# Fitting a helical minibinder to a greasy patch with an acidic rim

How does a small protein cover a hydrophobic surface that has carboxylates along its edge? Burying nonpolar side chains releases water, but burying a charge without a partner is costly. That was the problem posed by our site, on a metal-sulfur cluster biosynthetic enzyme from Brockia lithotrophica.

The target sequence was: MEFDEIDLTDIAPINFVGVSEEEKEKILDALGKVVDPEVGVDIINLGLVYDVVRREDGVLHVKMTMTSMGCPFTPLILAETRKALEALRLFPGVEVELVWMPPWDMKTRLSALAKIAFGVFE

The starting minibinder, 93 residues long, was: RKPLHPARRERLRNIMRVIVRFFRMRVRRVLAAAGKEPGAEEARQKLKQQLRNAIEDLEALKAQLMRRADDPEAVQMYEDTIEKLKEFLAMLN

Every structure and binding effect you will meet here was computed, and none was measured. The binder faced the site with two helices and an N-terminal loop. At each step, a script made one or two replacements in the template, meaning the best design so far, and the variant was compared with that template.

## The surface around the target's Leu113

We began with L61V. The binder's Leu61, on its second helix, rested against the target's Ala112 and Leu113. The prediction flagged a possible loss of affinity. Valine only grazed the target's Leu8. Elsewhere, the binder's His5 gained a hydrogen bond to the target's Glu25, while the binder's Arg26 lost one to the target's Ala117 backbone. Valine was probably too short to reach leucine's partners.

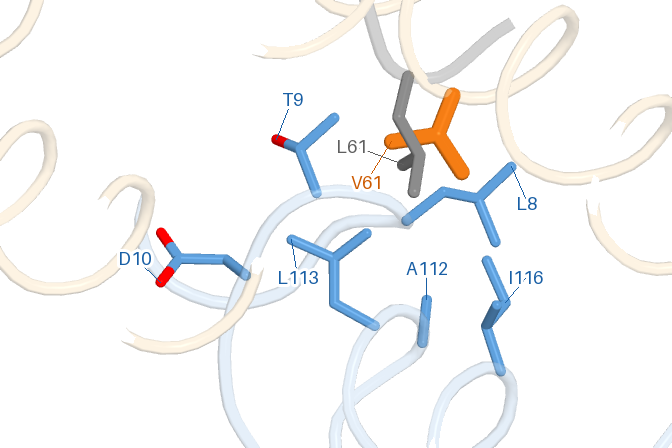
L61V near the target's Leu8, Ala112 and Leu113, with the old side chain in gray, the new one in orange and target residues in blue. Here and below, any dashes link polar atoms that lie close in one sampled model; the text follows the consensus of the predictions, so the two can differ.

Next came I19F+Q64T. Ile19, on the binder's first helix, nestled among the target's Leu113, Ile116 and Ala117, and Gln64, on the second, brushed the target's Thr9. In the calculation, the pair appeared to compromise binding severely. The variant could not be placed reliably, so there were no new contacts to read. A phenyl ring may have crowded isoleucine's niche, but we could not separate the two replacements.

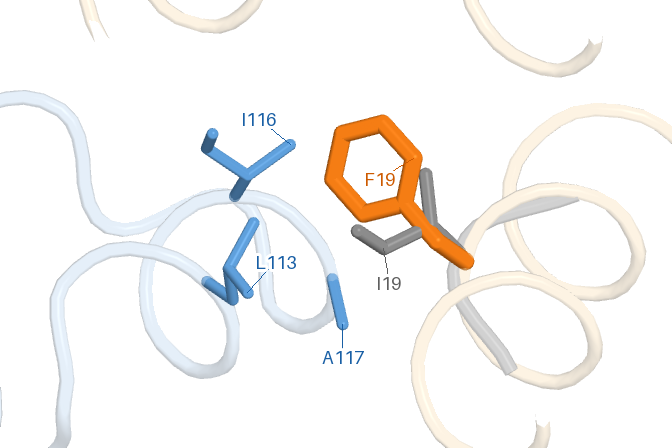
I19F, overlaid on the template's pose, with the target's Leu113, Ile116 and Ala117.

A7L+I15Y changed two positions on the first helix. The binder's Ala7 lay against the target's Asp29, and its Ile15 against the target's Val41 and Leu113. The modeled complex suggested a much looser hold than the template's. Again, no trustworthy arrangement emerged. Both new side chains were larger, so crowding at either position was plausible.

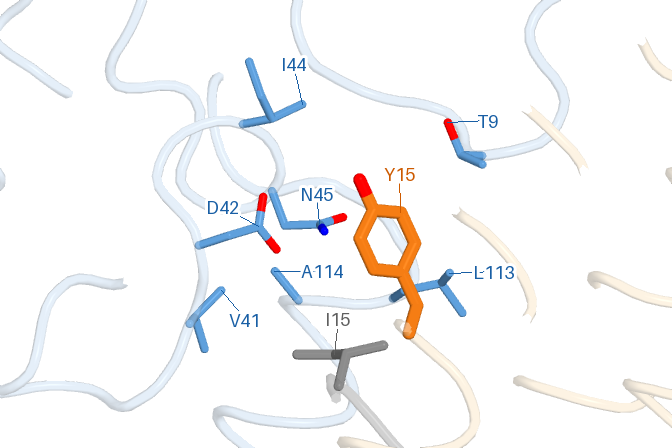
I15Y among the target's Val41, Asp42, Asn45 and Leu113.

L12Q+I15D replaced that same Ile15, along with the binder's Leu12, which just skimmed the target's Leu113. Given this pair, the model expected greatly diminished binding. The binder settled into a different pose, with Gln12 making no lasting contact and Asp15 touching the target's Leu113 but not Val41. A carboxylate likely suited this oily surface poorly, although the loss of Leu12 could also have mattered.

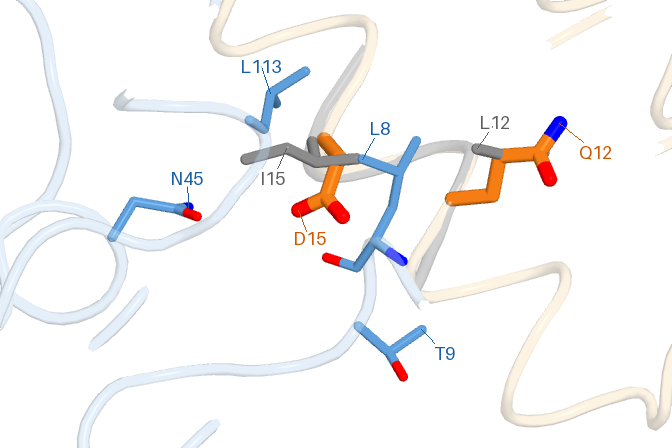
L12Q+I15D near the target's Leu8, Thr9, Asn45 and Leu113, with the template laid onto the variant's pose.

## The target's Asp29 and C-terminal stretch

The following step was L4N+A7K. Leu4, in the binder's loop, had no regular partner, and Ala7 touched the target's Asp29. With these replacements, the binder was predicted to bind far less tightly. Asn4 stayed free, and Lys7 leaned on Asp29 without forming the salt bridge you might expect. The binder's Gln50 and Ala54 also let go of the target's Phe121. The local contacts did not explain so large a drop.

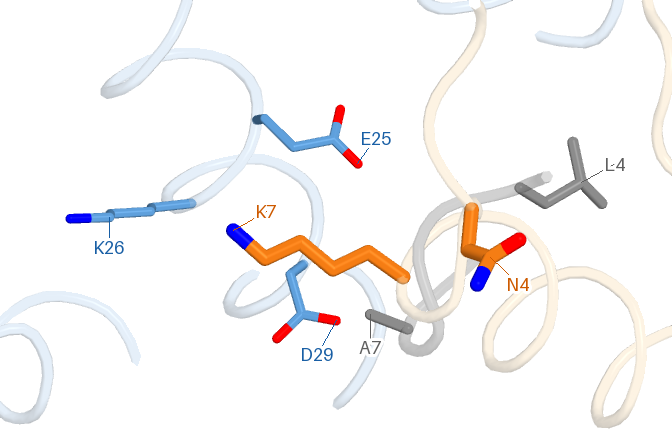
L4N+A7K near the target's Glu25, Lys26 and Asp29.

R26E reversed a charge on the first helix, where the binder's Arg26 donated a hydrogen bond to the backbone of the target's Ala117. The model flagged a possible large loss of affinity. Glu26 found no stable partner, and two contacts vanished: binder Arg11 with target Asp42, and binder Phe22 with target Phe118. A carboxylate cannot donate to a backbone carbonyl and would probably be repelled by it.

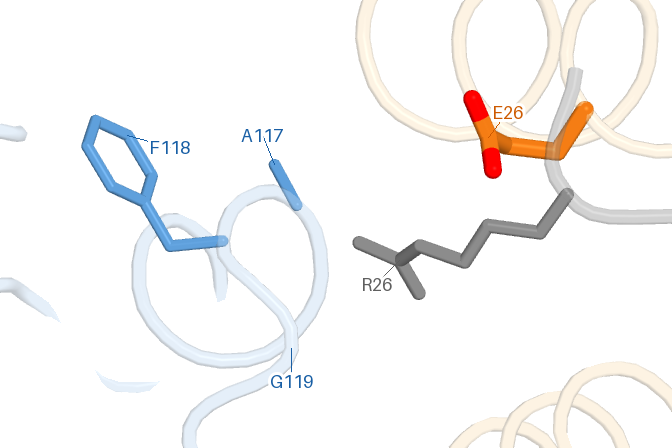
R26E beside the target's Ala117, Phe118 and Gly119.

L4W+A7R returned to the binder's unengaged Leu4 and to Ala7, beside the target's Asp29. The computed result pointed to weaker binding. Trp4 remained unengaged, and Arg7, like lysine before it, touched Asp29 without a salt bridge. Binder Arg11 lost target Asp42, and binder Ala54 lost target Phe121. Position 7 may have had little room for a long side chain, though it was never changed alone.

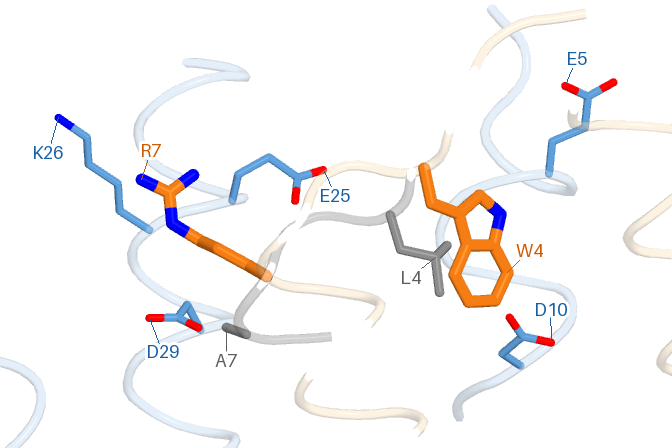
L4W+A7R near the target's Glu25, Lys26 and Asp29.

A54L enlarged the binder's Ala54, a second-helix residue lying against the target's Phe121. Modeling suggested that this loosened binding greatly. No dependable pose was found. Leucine offered more hydrophobic surface, but there may have been space for little more than a methyl group.

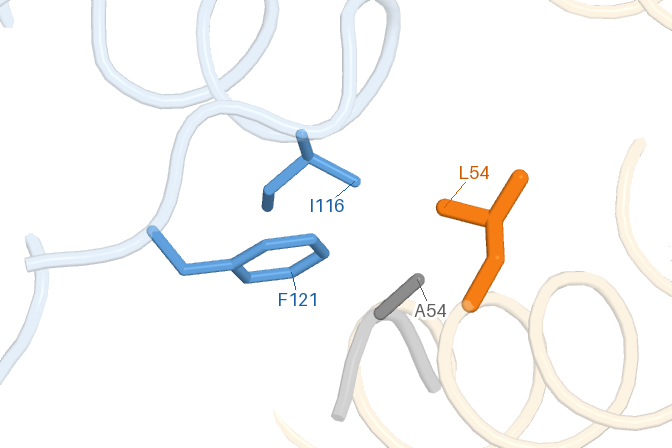
A54L beside the target's Ile116 and Phe121.

In K2I+F22I, the binder's Lys2 was a loop residue with no consistent contact, while Phe22, on the first helix, covered the target's Ala117 and Phe118. For this pair, the model expected diminished binding. Ile2 stayed free and Ile22 kept both partners, but binder Arg8 no longer rested on target Asp7, nor binder Gln50 on target Phe121. Perhaps the broad ring had covered this patch better, though K2I could have contributed.

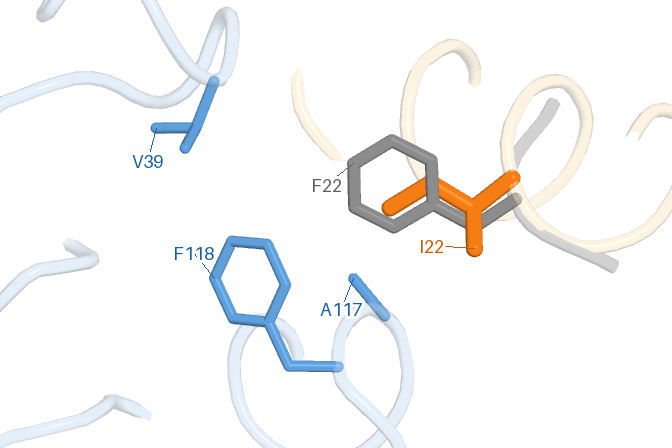
F22I against the target's Val39, Ala117 and Phe118.

## Along the binder's loop and helix faces

I19Q put an amide where the binder's Ile19 met the target's Leu113, Ile116 and Ala117. Following this replacement, the binder was expected to hold much less tightly. Gln19 still touched the target's Ile116 and Ala117 and even hydrogen-bonded to the Leu113 backbone. Binder Ile15 picked up target Ala114, while binder Arg11 lost target Asp42. One hydrogen bond apparently could not repay the cost of burying a polar group and giving up isoleucine's fit.

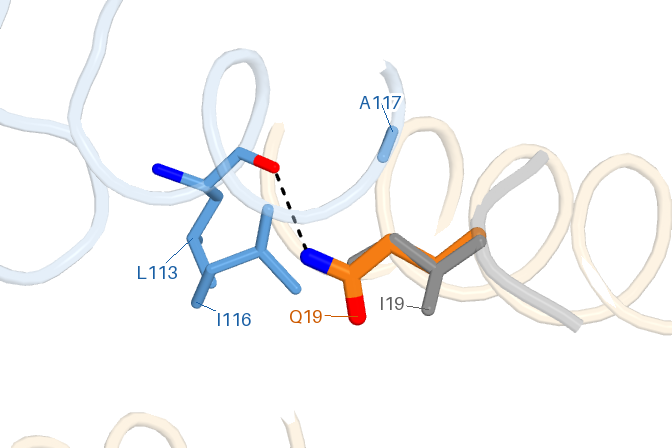
I19Q among the target's Leu113, Ile116 and Ala117.

K2R+P3A altered Lys2 and Pro3 in the binder's loop, neither of which held on to the target. The prediction flagged this as probably making little difference to affinity. Arg2 and Ala3 were just as detached, which likely explained the indifference. We kept the template.

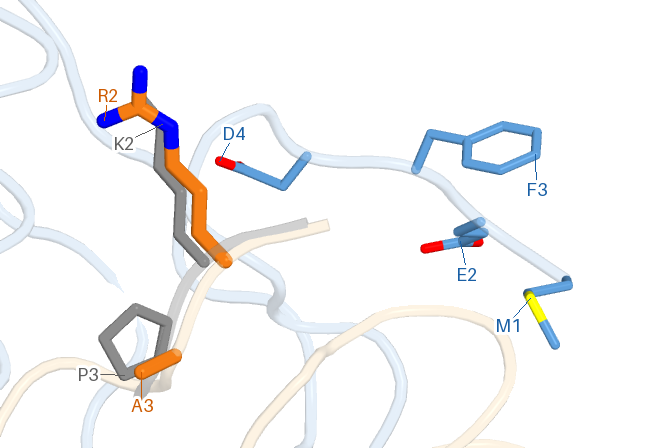
K2R+P3A near the target's Met1, Glu2, Phe3 and Asp4.

R26W revisited the binder's Arg26 and its hydrogen bond to the target's Ala117 backbone. In the model, it appeared to compromise binding. Trp26 made no persistent contact. Both replacements here thus lost the bond, suggesting that arginine's long, flexible reach mattered. Tryptophan may have cost less than glutamate because it brought no negative charge.

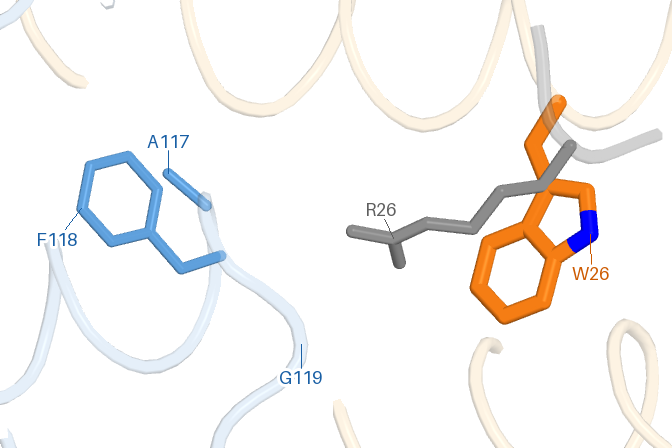
R26W beside the target's Ala117, Phe118 and Gly119.

R11Y changed the binder's Arg11, which stretched from the first helix across the target's Gly32 and Asp42. The modeled complex suggested looser binding. Tyr11 kept the target's Gly32 and added a hydrogen bond to Thr9, but left Asp42. A positive charge near that aspartate was probably worth more, even without a salt bridge.

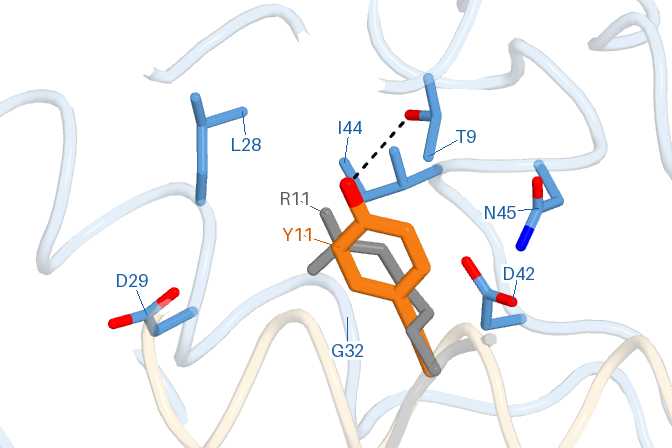
R11Y among the target's Thr9, Gly32, Asp42 and Ile44.

A54F brought an aromatic ring to the binder's Ala54, next to the target's Phe121. Given this replacement, the model expected sharply diminished binding. As with leucine, the binder could not be positioned with any certainty. Two bulky residues had now behaved alike, strengthening the inference that space was tight.

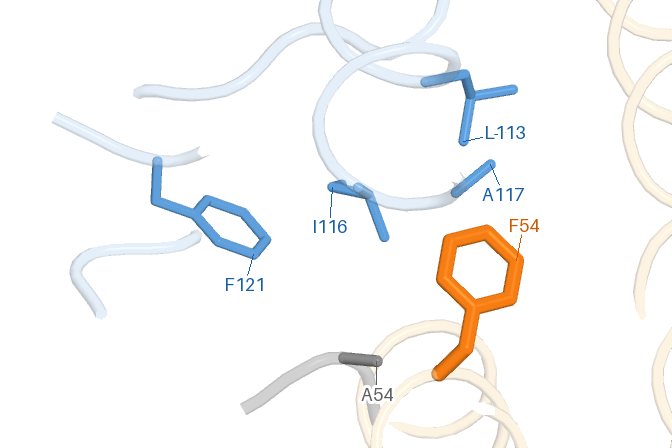
A54F near the target's Leu113, Ile116, Ala117 and Phe121.

## The target's N-terminal loop and Glu25

Q64R lengthened the binder's Gln64, the second-helix residue that brushed the target's Thr9. Following this replacement, the binder was predicted to bind more tightly. Arg64 lay along the target's Leu8, hydrogen-bonded to its backbone and formed a salt bridge with the target's Asp10. The binder's Arg68 also came to rest on Leu8. Arginine likely suited this loop by offering an aliphatic stem, hydrogen-bond donors and a positive charge together. This variant became the template.

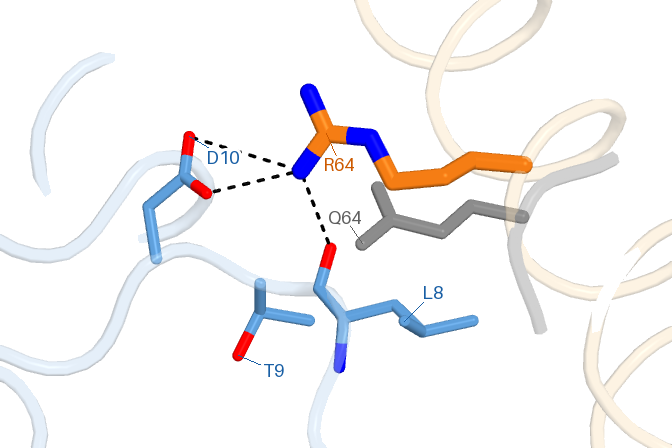
Q64R beside the target's Leu8, Thr9 and Asp10.

Then came R8Q, on the first helix. In the new template, the binder's Arg8 formed a salt bridge with the target's Glu25. The model flagged little or no change in affinity. Gln8 hydrogen-bonded to the target's Ile6 backbone, binder His5 gained a hydrogen bond to target Glu25, and binder Arg11 touched target Gly32. These gains may have offset the lost bridge, and the template stood.

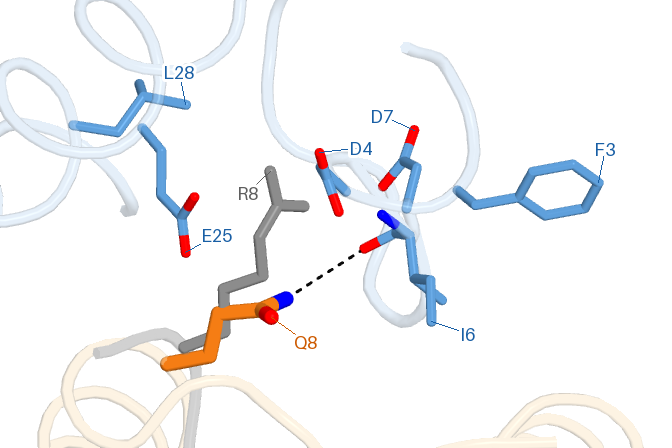
R8Q near the target's Ile6, Asp7 and Glu25.

R68E reversed the charge of the binder's Arg68, which rested on the target's Leu8 from the second helix. By the calculation, it appeared about neutral for binding. Glu68 leaned on the same leucine, so the contact probably depended on the side chain's methylene groups more than its charge. We did not carry it forward.

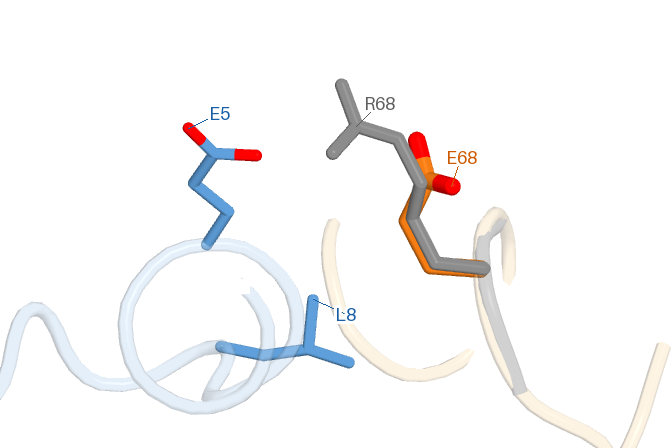
R68E near the target's Glu5 and Leu8.

H5R+N53L changed His5, in the binder's loop against the target's Glu25, and Asn53, on the second helix against the target's Phe121. The modeled complex suggested tighter binding than the template's. Arg5 formed salt bridges with the target's Glu25 and Asp29, while the binder's Arg8 gave up its bridge to Glu25. Leu53 kept the contact with Phe121. Pairing two carboxylates and giving a phenyl ring a nonpolar neighbor both made chemical sense, but neither was tested alone. Both replacements were kept.

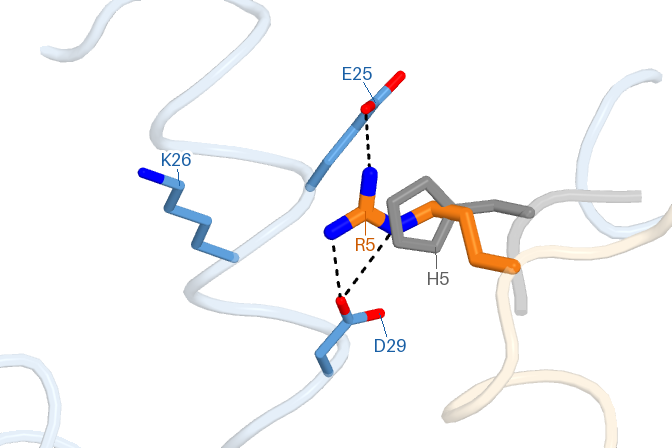
H5R beside the target's Glu25, Lys26 and Asp29.

## What the target asks of a binder

The best design overall carried H5R+N53L+Q64R. It was predicted to bind far better than the starting design, and its interface was modeled with confidence.

Its sequence was: RKPLRPARRERLRNIMRVIVRFFRMRVRRVLAAAGKEPGAEEARQKLKQQLRLAIEDLEALKARLMRRADDPEAVQMYEDTIEKLKEFLAMLN

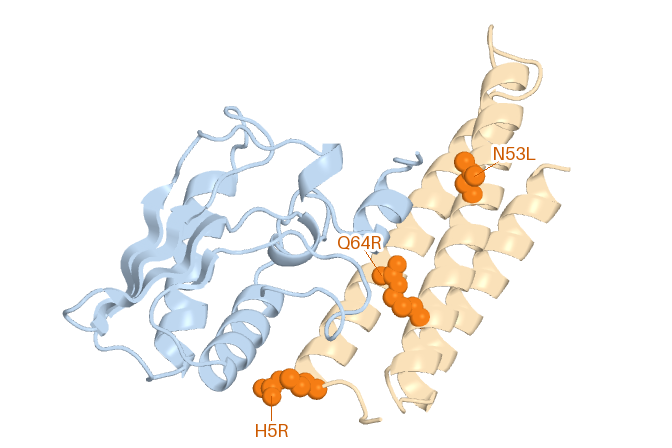
The final complex, with the target in pale blue, the binder in pale orange and side chains that differ from the start as orange spheres.

The predictions favored a closely fitted nonpolar center. The binder's Ile15, Ile19, Phe22 and Leu61 covered the target's Val41 and its stretch from Ala112 to Phe118, supported by the binder's Val18, Phe23 and Leu58, which were never varied. Against the target's Phe121, the predictions favored a small residue at binder position 54 and accommodated leucine at 53.

Around that center, they favored arginines that could reach a partner: binder position 26 for the target's Ala117 backbone, 11 for its Asp42, 64 for its Leu8 and Asp10, and probably 5 for its Glu25 and Asp29. Binder positions 2, 3, 8 and 68 tolerated some change.

The predictions argued against bulk at binder position 54, a shorter side chain at 61, a polar one at 19, and giving up arginine at 11 or 26. Less certainly, because those replacements came in pairs, they argued against long side chains at 7, aromatic rings at 15 or 19, a carboxylate at 15, and losing the ring at 22.